# Minibinder mutations at the surface of D,D-heptose 1,7-bisphosphate phosphatase

Target, the phosphatase from Eubacteriales: MSKGKIAAFIDLQGTLGGTGIDDITDFEFYPFSIEAVKLLNENGILAIVITNQSNISRGIISQRDFDYKINMLSNQLADRGAYFDEVYCCSHTREDCCSCKKPLPGLIEDAVKKHDIDLKNSYVIGDMGMNDIVLARNAGTKGILVMTGVGKGSLSEYRHTWQEYDADYIAEDVLEAVKWILDIK

Starting binder, 64 residues: SSKEGRQEIIDFMRSLIKKIADEFGVTTAAEMVEVFMAHPEYSSLVDDDYYEAFFLLADEYLNN

A model of the two together, with the target as the first chain:
């Protein structure tokens, strides 16, 4: 049996940066986020973004606006010697009834079609248990909850929204999550 | 602009939080999220990628 690559499927807003309220076009990385991505790159773990962006189908931003922002973020990564391996975006609203909006696994399934990924040894990293940890379970990965964004609330006042599930690890932030994946301190 | 479109959604969510609080006598963010998620007539009005914002706005309204 062939062993696939290990991937970290990483949320954007609340996990790699942003304020949770601001639109993606105003997104900025947390101070530690580029180092987290660089560590994944250096250790042969695919750094794959999985993000829901319903504002695209709502017409509030265009696909071009989103792509431009991702290009700006990619340039910031590159200035520090880091990169995303892939960026996957679900642009749908709930009414579109798609198969790709988190916590549905469609975007992870798309990544598997392109990359030989060993899902059972791969990870989803995010701050919202109902989206990101449930996504990990639906895709058959491990799930890491971060305490940035709404992560603390996911463990407390929002716990009931995903009460049937548990994170495999709880990290203070995405850098600590990546260090845990890599078993370094 | 994209900021004006997003702000309209944010403003809608603030009004929805107020409506739920008044209707159900909600006093905590945990209770607000519980009521919101238990009532599809409210939760269906907000896309999943706005739930993080909704939860933060609920906390802001009820705790500050």

The site mixes charged and nonpolar surfaces. The target offers basic Arg58, Arg94 and Lys101, acidic Asp11, Asp127 and Glu157, and packing surfaces at Ile21, Met128, Met130, Val150 and Tyr158. The binder meets it mainly through helix 4 and the preceding loop, with further contacts from helices 1 and 2. All structures and effects on binding here are computed rather than measured, and may be mistaken.

Each mutant is made from the running best and compared with it. Residues belong to the binder unless marked as the target's.

## Helix 1 and the loop before helix 4

The first mutant has methionine in place of Ile10, which is predicted to be beneficial. Both side chains rest against target Ile21, but Leu57 now reaches that residue too, so the flexible methionine may let the patch settle more closely. Elsewhere, Asp48 shifts its salt bridge from target Arg94 to target Lys101. This mutant becomes the running best.

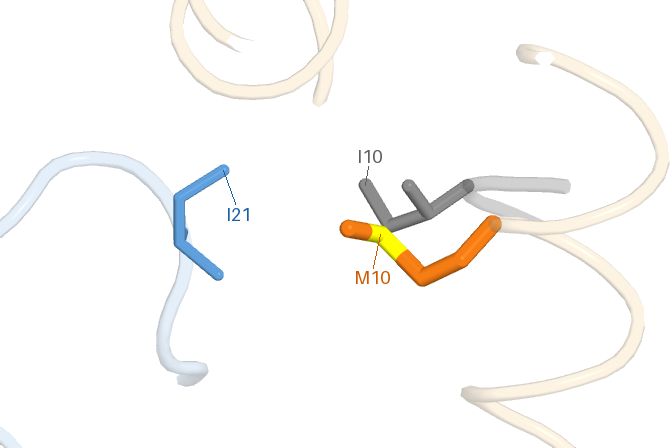
Methionine in place of Ile10 beside target Ile21, with the old side chain gray, the new one orange and the target blue. Each close-up shows one of several predicted models, with close polar atoms joined by dashes; the text counts only contacts that most of the models share.

With aspartate in place of Val46, predicted binding is much weaker. This loop valine hydrogen-bonds to target Arg94 through its backbone, and the mutant cannot be placed reliably on the target. Another charge just ahead of three aspartates may disturb the loop. Val46 stays.

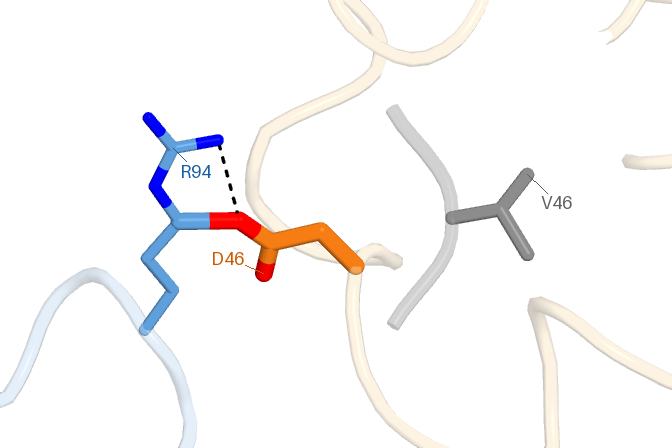
Aspartate in place of Val46, with target Arg94.

Glutamate in place of Ser2, isoleucine in place of Arg6 and glycine in place of Val33 are together predicted to be deleterious. Glu2 gains a hydrogen bond to target Thr25 but sits near the like charge of target Asp23. Ile6 lacks the arginine's hydrogen bond to the backbone of target Ile21, and Gly33, in helix 2, gives up packing against target Glu157 and Tyr158. Any of these could contribute, and none is kept.

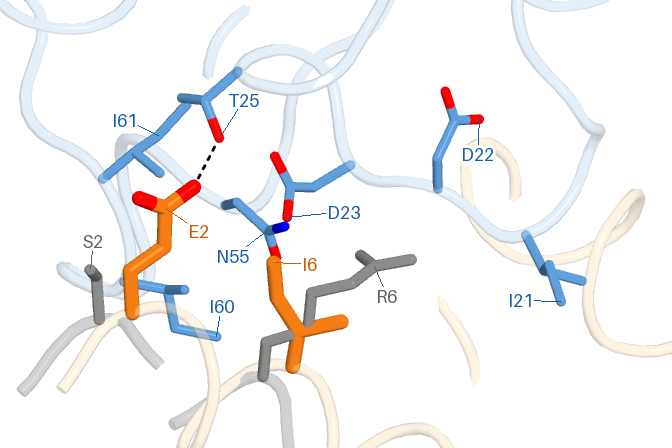
Isoleucine in place of Arg6 and glutamate in place of Ser2, with target Ile21, Asp23, Thr25 and Ile60.

## Helix 3 and the target's basic patch

The next mutant combines lysine in place of Val33, aspartate in place of Ser43 and tyrosine in place of Asp48. Its predicted binding is weaker, and it is set aside. Lys33 forms a salt bridge with target Glu157, and Asp43 with target Arg94. Tyr48 packs broadly but loses the aspartate's hydrogen bonds to target Asn52 and Asn131 and its salt bridge to target Lys101, a possible cost.

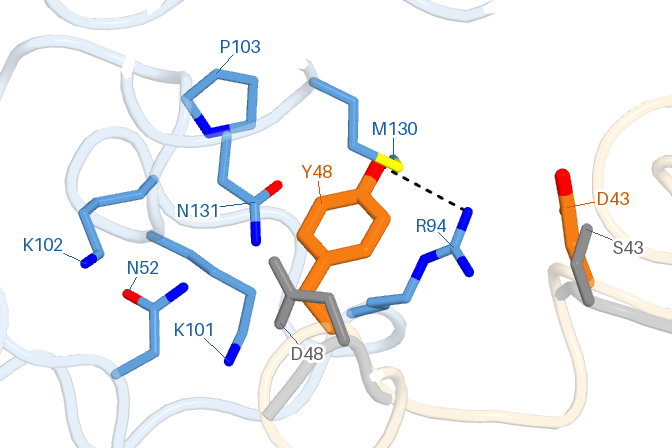
Tyrosine in place of Asp48 and aspartate in place of Ser43, with target Asn52, Arg94, Lys101 and Asn131.

Glutamate in place of Ser43, alone, is predicted to be deleterious. The serine in helix 3 only grazes target Arg94, whereas glutamate adds a salt bridge and a backbone hydrogen bond to it. These contacts do not explain the result. Ser43 stays.

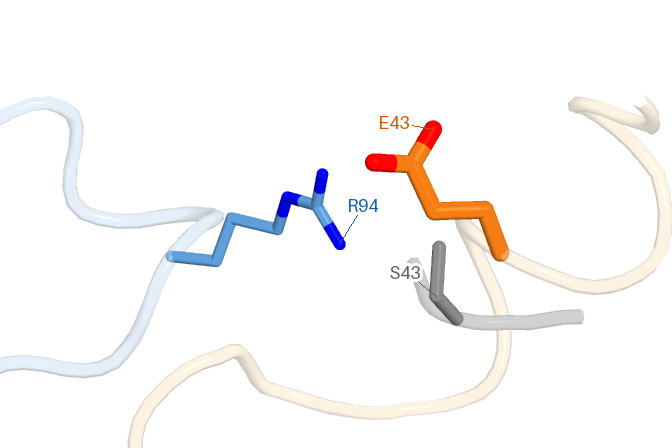
Glutamate in place of Ser43, with target Arg94.

## Helix 4 and its neighbors

Histidine in place of Val33, tryptophan in place of Ala53 and methionine in place of Leu57 make predicted binding far weaker. No dependable bound structure emerges, and the running best is unchanged. Ala53 lies against target Ile21, with its backbone hydrogen-bonded to that of target Gly20. There may be no room for tryptophan, although that mutation is not tested alone.

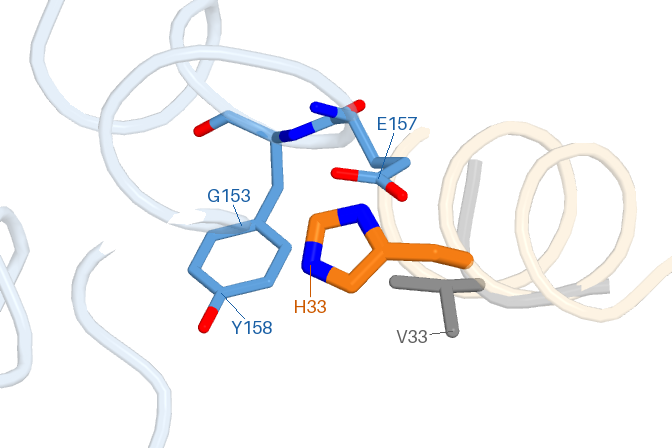
Histidine in place of Val33, laid onto the earlier design's pose, with target Gly153, Glu157 and Tyr158.

Lysine in place of Val33, glutamate in place of Asp47 and lysine in place of Glu52 make predicted binding stronger. Glu52 sits near the like charge of target Asp127, whereas Lys52 forms salt bridges with target Asp11 and Asp127 and hydrogen-bonds to the backbone of target Gln13. Glu47 keeps the salt bridge to target Lys101 but loses the one to target Arg58, and Lys33 packs much as valine does. The charge reversal is a plausible explanation, though the effects cannot be separated. All three mutations enter the running best.

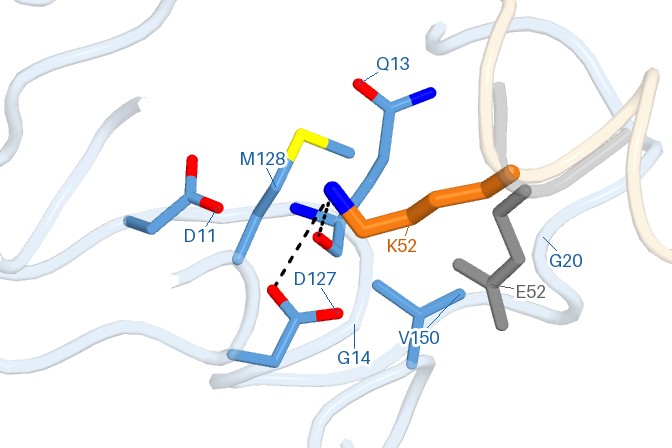
Lysine in place of Glu52, with target Asp11, Gln13, Asp127, Met128 and Val150.

A mutant with leucine in place of Asp48, isoleucine in place of Tyr51 and glycine in place of Lys52 is predicted to be strongly deleterious. It removes the side chains that pair with target Lys101, Asp11 and Asp127, along with the tyrosine that hydrogen-bonds to target Arg94. Its position on the target is uncertain, perhaps because so many polar anchors go at once, and it is dropped.

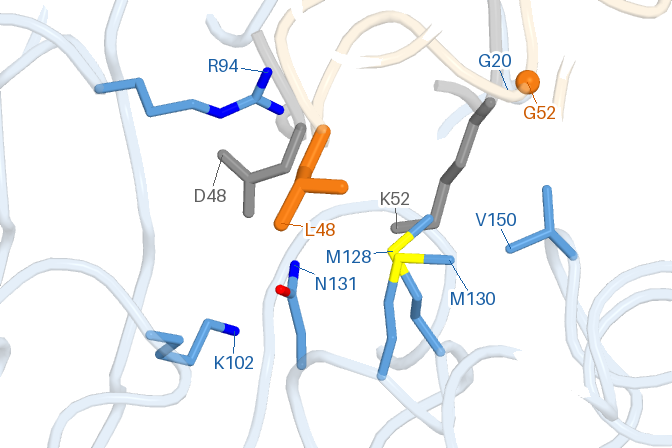
Leucine in place of Asp48 and glycine in place of Lys52, with target Arg94, Met128, Asn131 and Val150.

For glutamine in place of Met10, valine in place of Asp48 and alanine in place of Asp49, predicted binding is much weaker. In the running best, Met10 covers target Ile21, Asp48 pairs with target Lys101, and Asp49 hydrogen-bonds to the backbone and side chain of target Ser54. The replacements probably cannot fill these roles, but there is no trustworthy complex to inspect. None is kept.

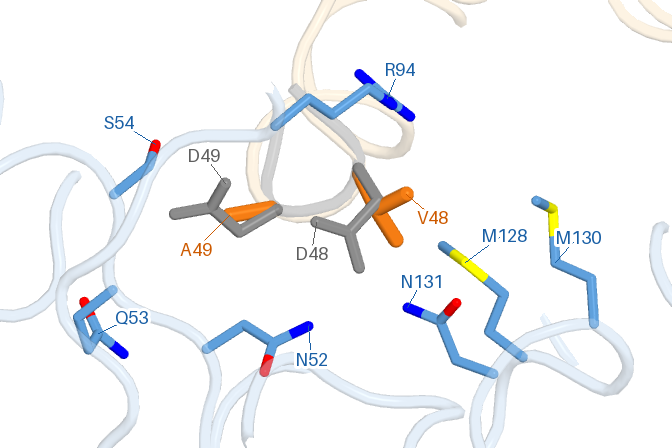
Valine in place of Asp48 and alanine in place of Asp49, laid onto the earlier design's pose, with target Asn52, Ser54 and Asn131.

Valine in place of Ala29, valine in place of Lys33 and aspartate in place of Tyr50 are jointly predicted to be beneficial. Val29 reaches target Glu157, where alanine has no lasting contact, and the restored Val33 lies against target Tyr158 and His160. Asp50 trades the tyrosine's hydrogen bond to target Asn55 for a salt bridge to target Arg58. Nearby, Asp48 and Asp49 gain salt bridges to target Arg94 and Lys101, respectively. Both packing and charge matching may help, and this mutant becomes the running best.

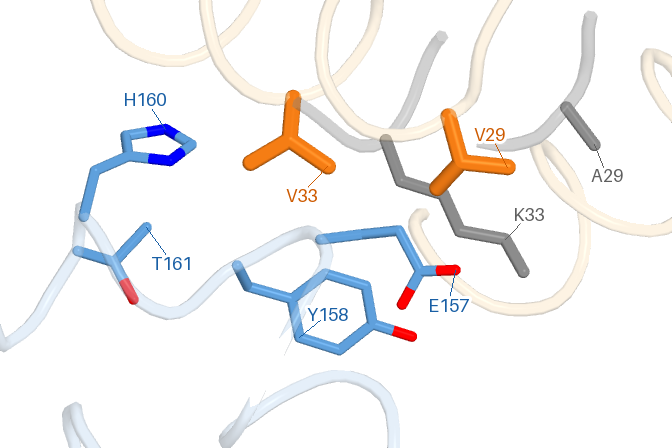
Valine in place of both Lys33 and Ala29, with target Glu157, Tyr158, His160 and Thr161.

With asparagine in place of Val29, tyrosine in place of Phe55 and valine in place of Leu56, predicted binding is far weaker. Asn29 still touches target Glu157, but Tyr55 loses target Met130, and the shorter Val56 loses target Gly20 and Val150. Poorer nonpolar packing is a likely cause. The running best stands.

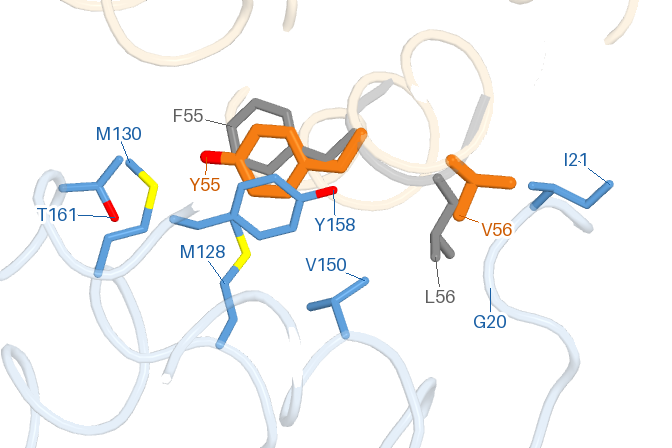
Tyrosine in place of Phe55 and valine in place of Leu56, with target Ile21, Met128, Met130, Val150 and Tyr158.

Proline in place of Asp49 is predicted to be strongly deleterious. Proline stays against target Asn52 and Ser54 and makes backbone hydrogen bonds, but the aspartate's hydrogen bonds to target Ser54 and salt bridge to target Lys101 disappear. This suggests that the carboxylate matters, though proline may also alter the start of helix 4. Asp49 is retained.

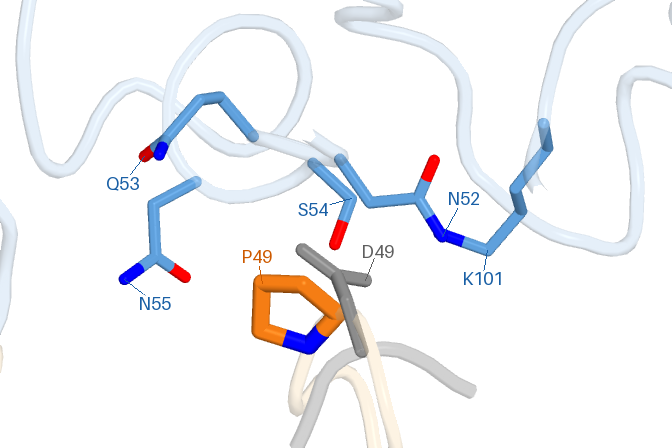
Proline in place of Asp49, with target Asn52, Ser54 and Lys101.

## Helix 1 and the target surface around Ile21

Tyrosine in place of Arg6 is predicted to be neutral. The arginine's salt bridge to target Asp26 gives way to a hydrogen bond to the backbone of target Ile21 and packing along target Ile21, Asp22 and Asp23. The exchange appears roughly even, and Arg6 stays.

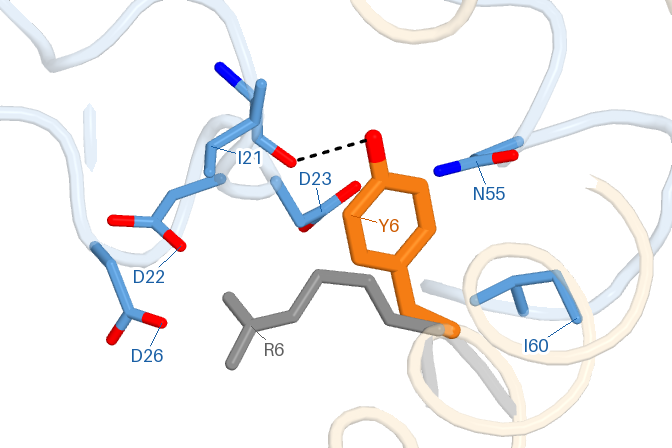
Tyrosine in place of Arg6, with target Ile21, Asp22, Asp23 and Asp26.

Methionine in place of Leu57 leaves predicted binding about the same and is not carried forward. It packs against target Ile21, which leucine only brushes. Its tolerance here suggests that His33 or Trp53 is the problem in the earlier mutant containing Met57.

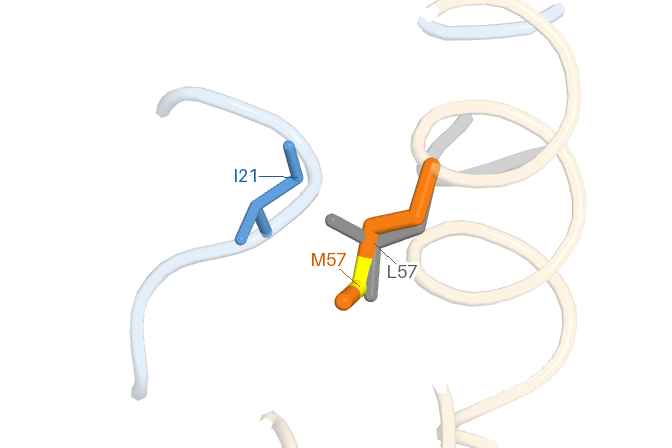
Methionine in place of Leu57, with target Ile21.

Asparagine in place of Ser2, isoleucine in place of Lys3 and arginine in place of Glu34 are together predicted to be neutral. Asn2 and Arg34 make fuller contact with target Ile60 and His160, respectively, while Ile3 loses the salt bridge to target Asp26. These changes may cancel or each matter little, and none is kept.

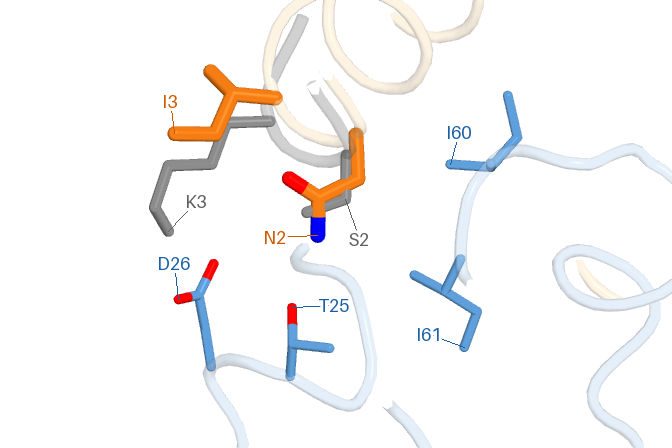
Asparagine in place of Ser2 and isoleucine in place of Lys3, with target Thr25, Asp26, Ile60 and Ile61.

## The whole interface

The best design overall: SSKEGRQEIMDFMRSLIKKIADEFGVTTVAEMVEVFMAHPEYSSLVEDDDYKAFFLLADEYLNN

It differs from the start by Met10, Val29, Glu47, Asp50 and Lys52. Its predicted binding is much stronger, and its interface is modelled with confidence.

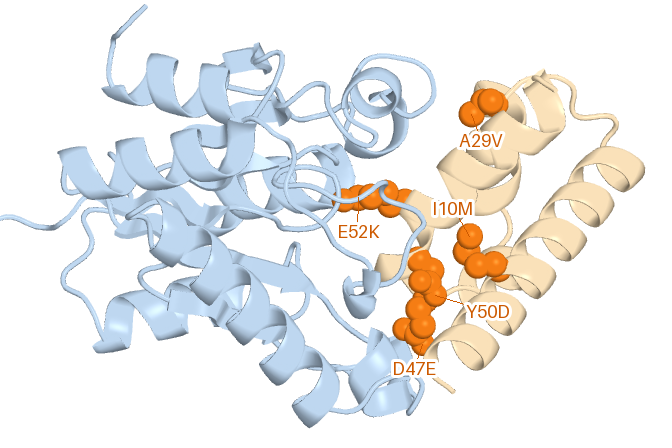
The final complex, with the target pale blue, the binder pale orange and side chains that differ from the start as orange spheres.

The predictions favor a binder that follows the target's charges: acidic side chains at positions 47 to 50 facing target Arg58, Arg94 and Lys101, then lysine at 52 facing target Asp11 and Asp127. Within this group, only Asp49 is tested alone. Around it they favor nonpolar packing, with methionine at 10 on target Ile21, valines at 29 and 33 near target Glu157 and Tyr158, and Phe55 and Leu56 covering target Met128, Met130 and Val150. Positions 2, 3, 6, 34 and 57 accept some variation.

The predictions disfavor aspartate at 46, proline at 49 and an acid at 43, even though that acid adds a salt bridge. Combined mutants also argue, less directly, against bulk at 53, a shorter side chain at 56, and stripping the polar groups from 48, 51 and 52.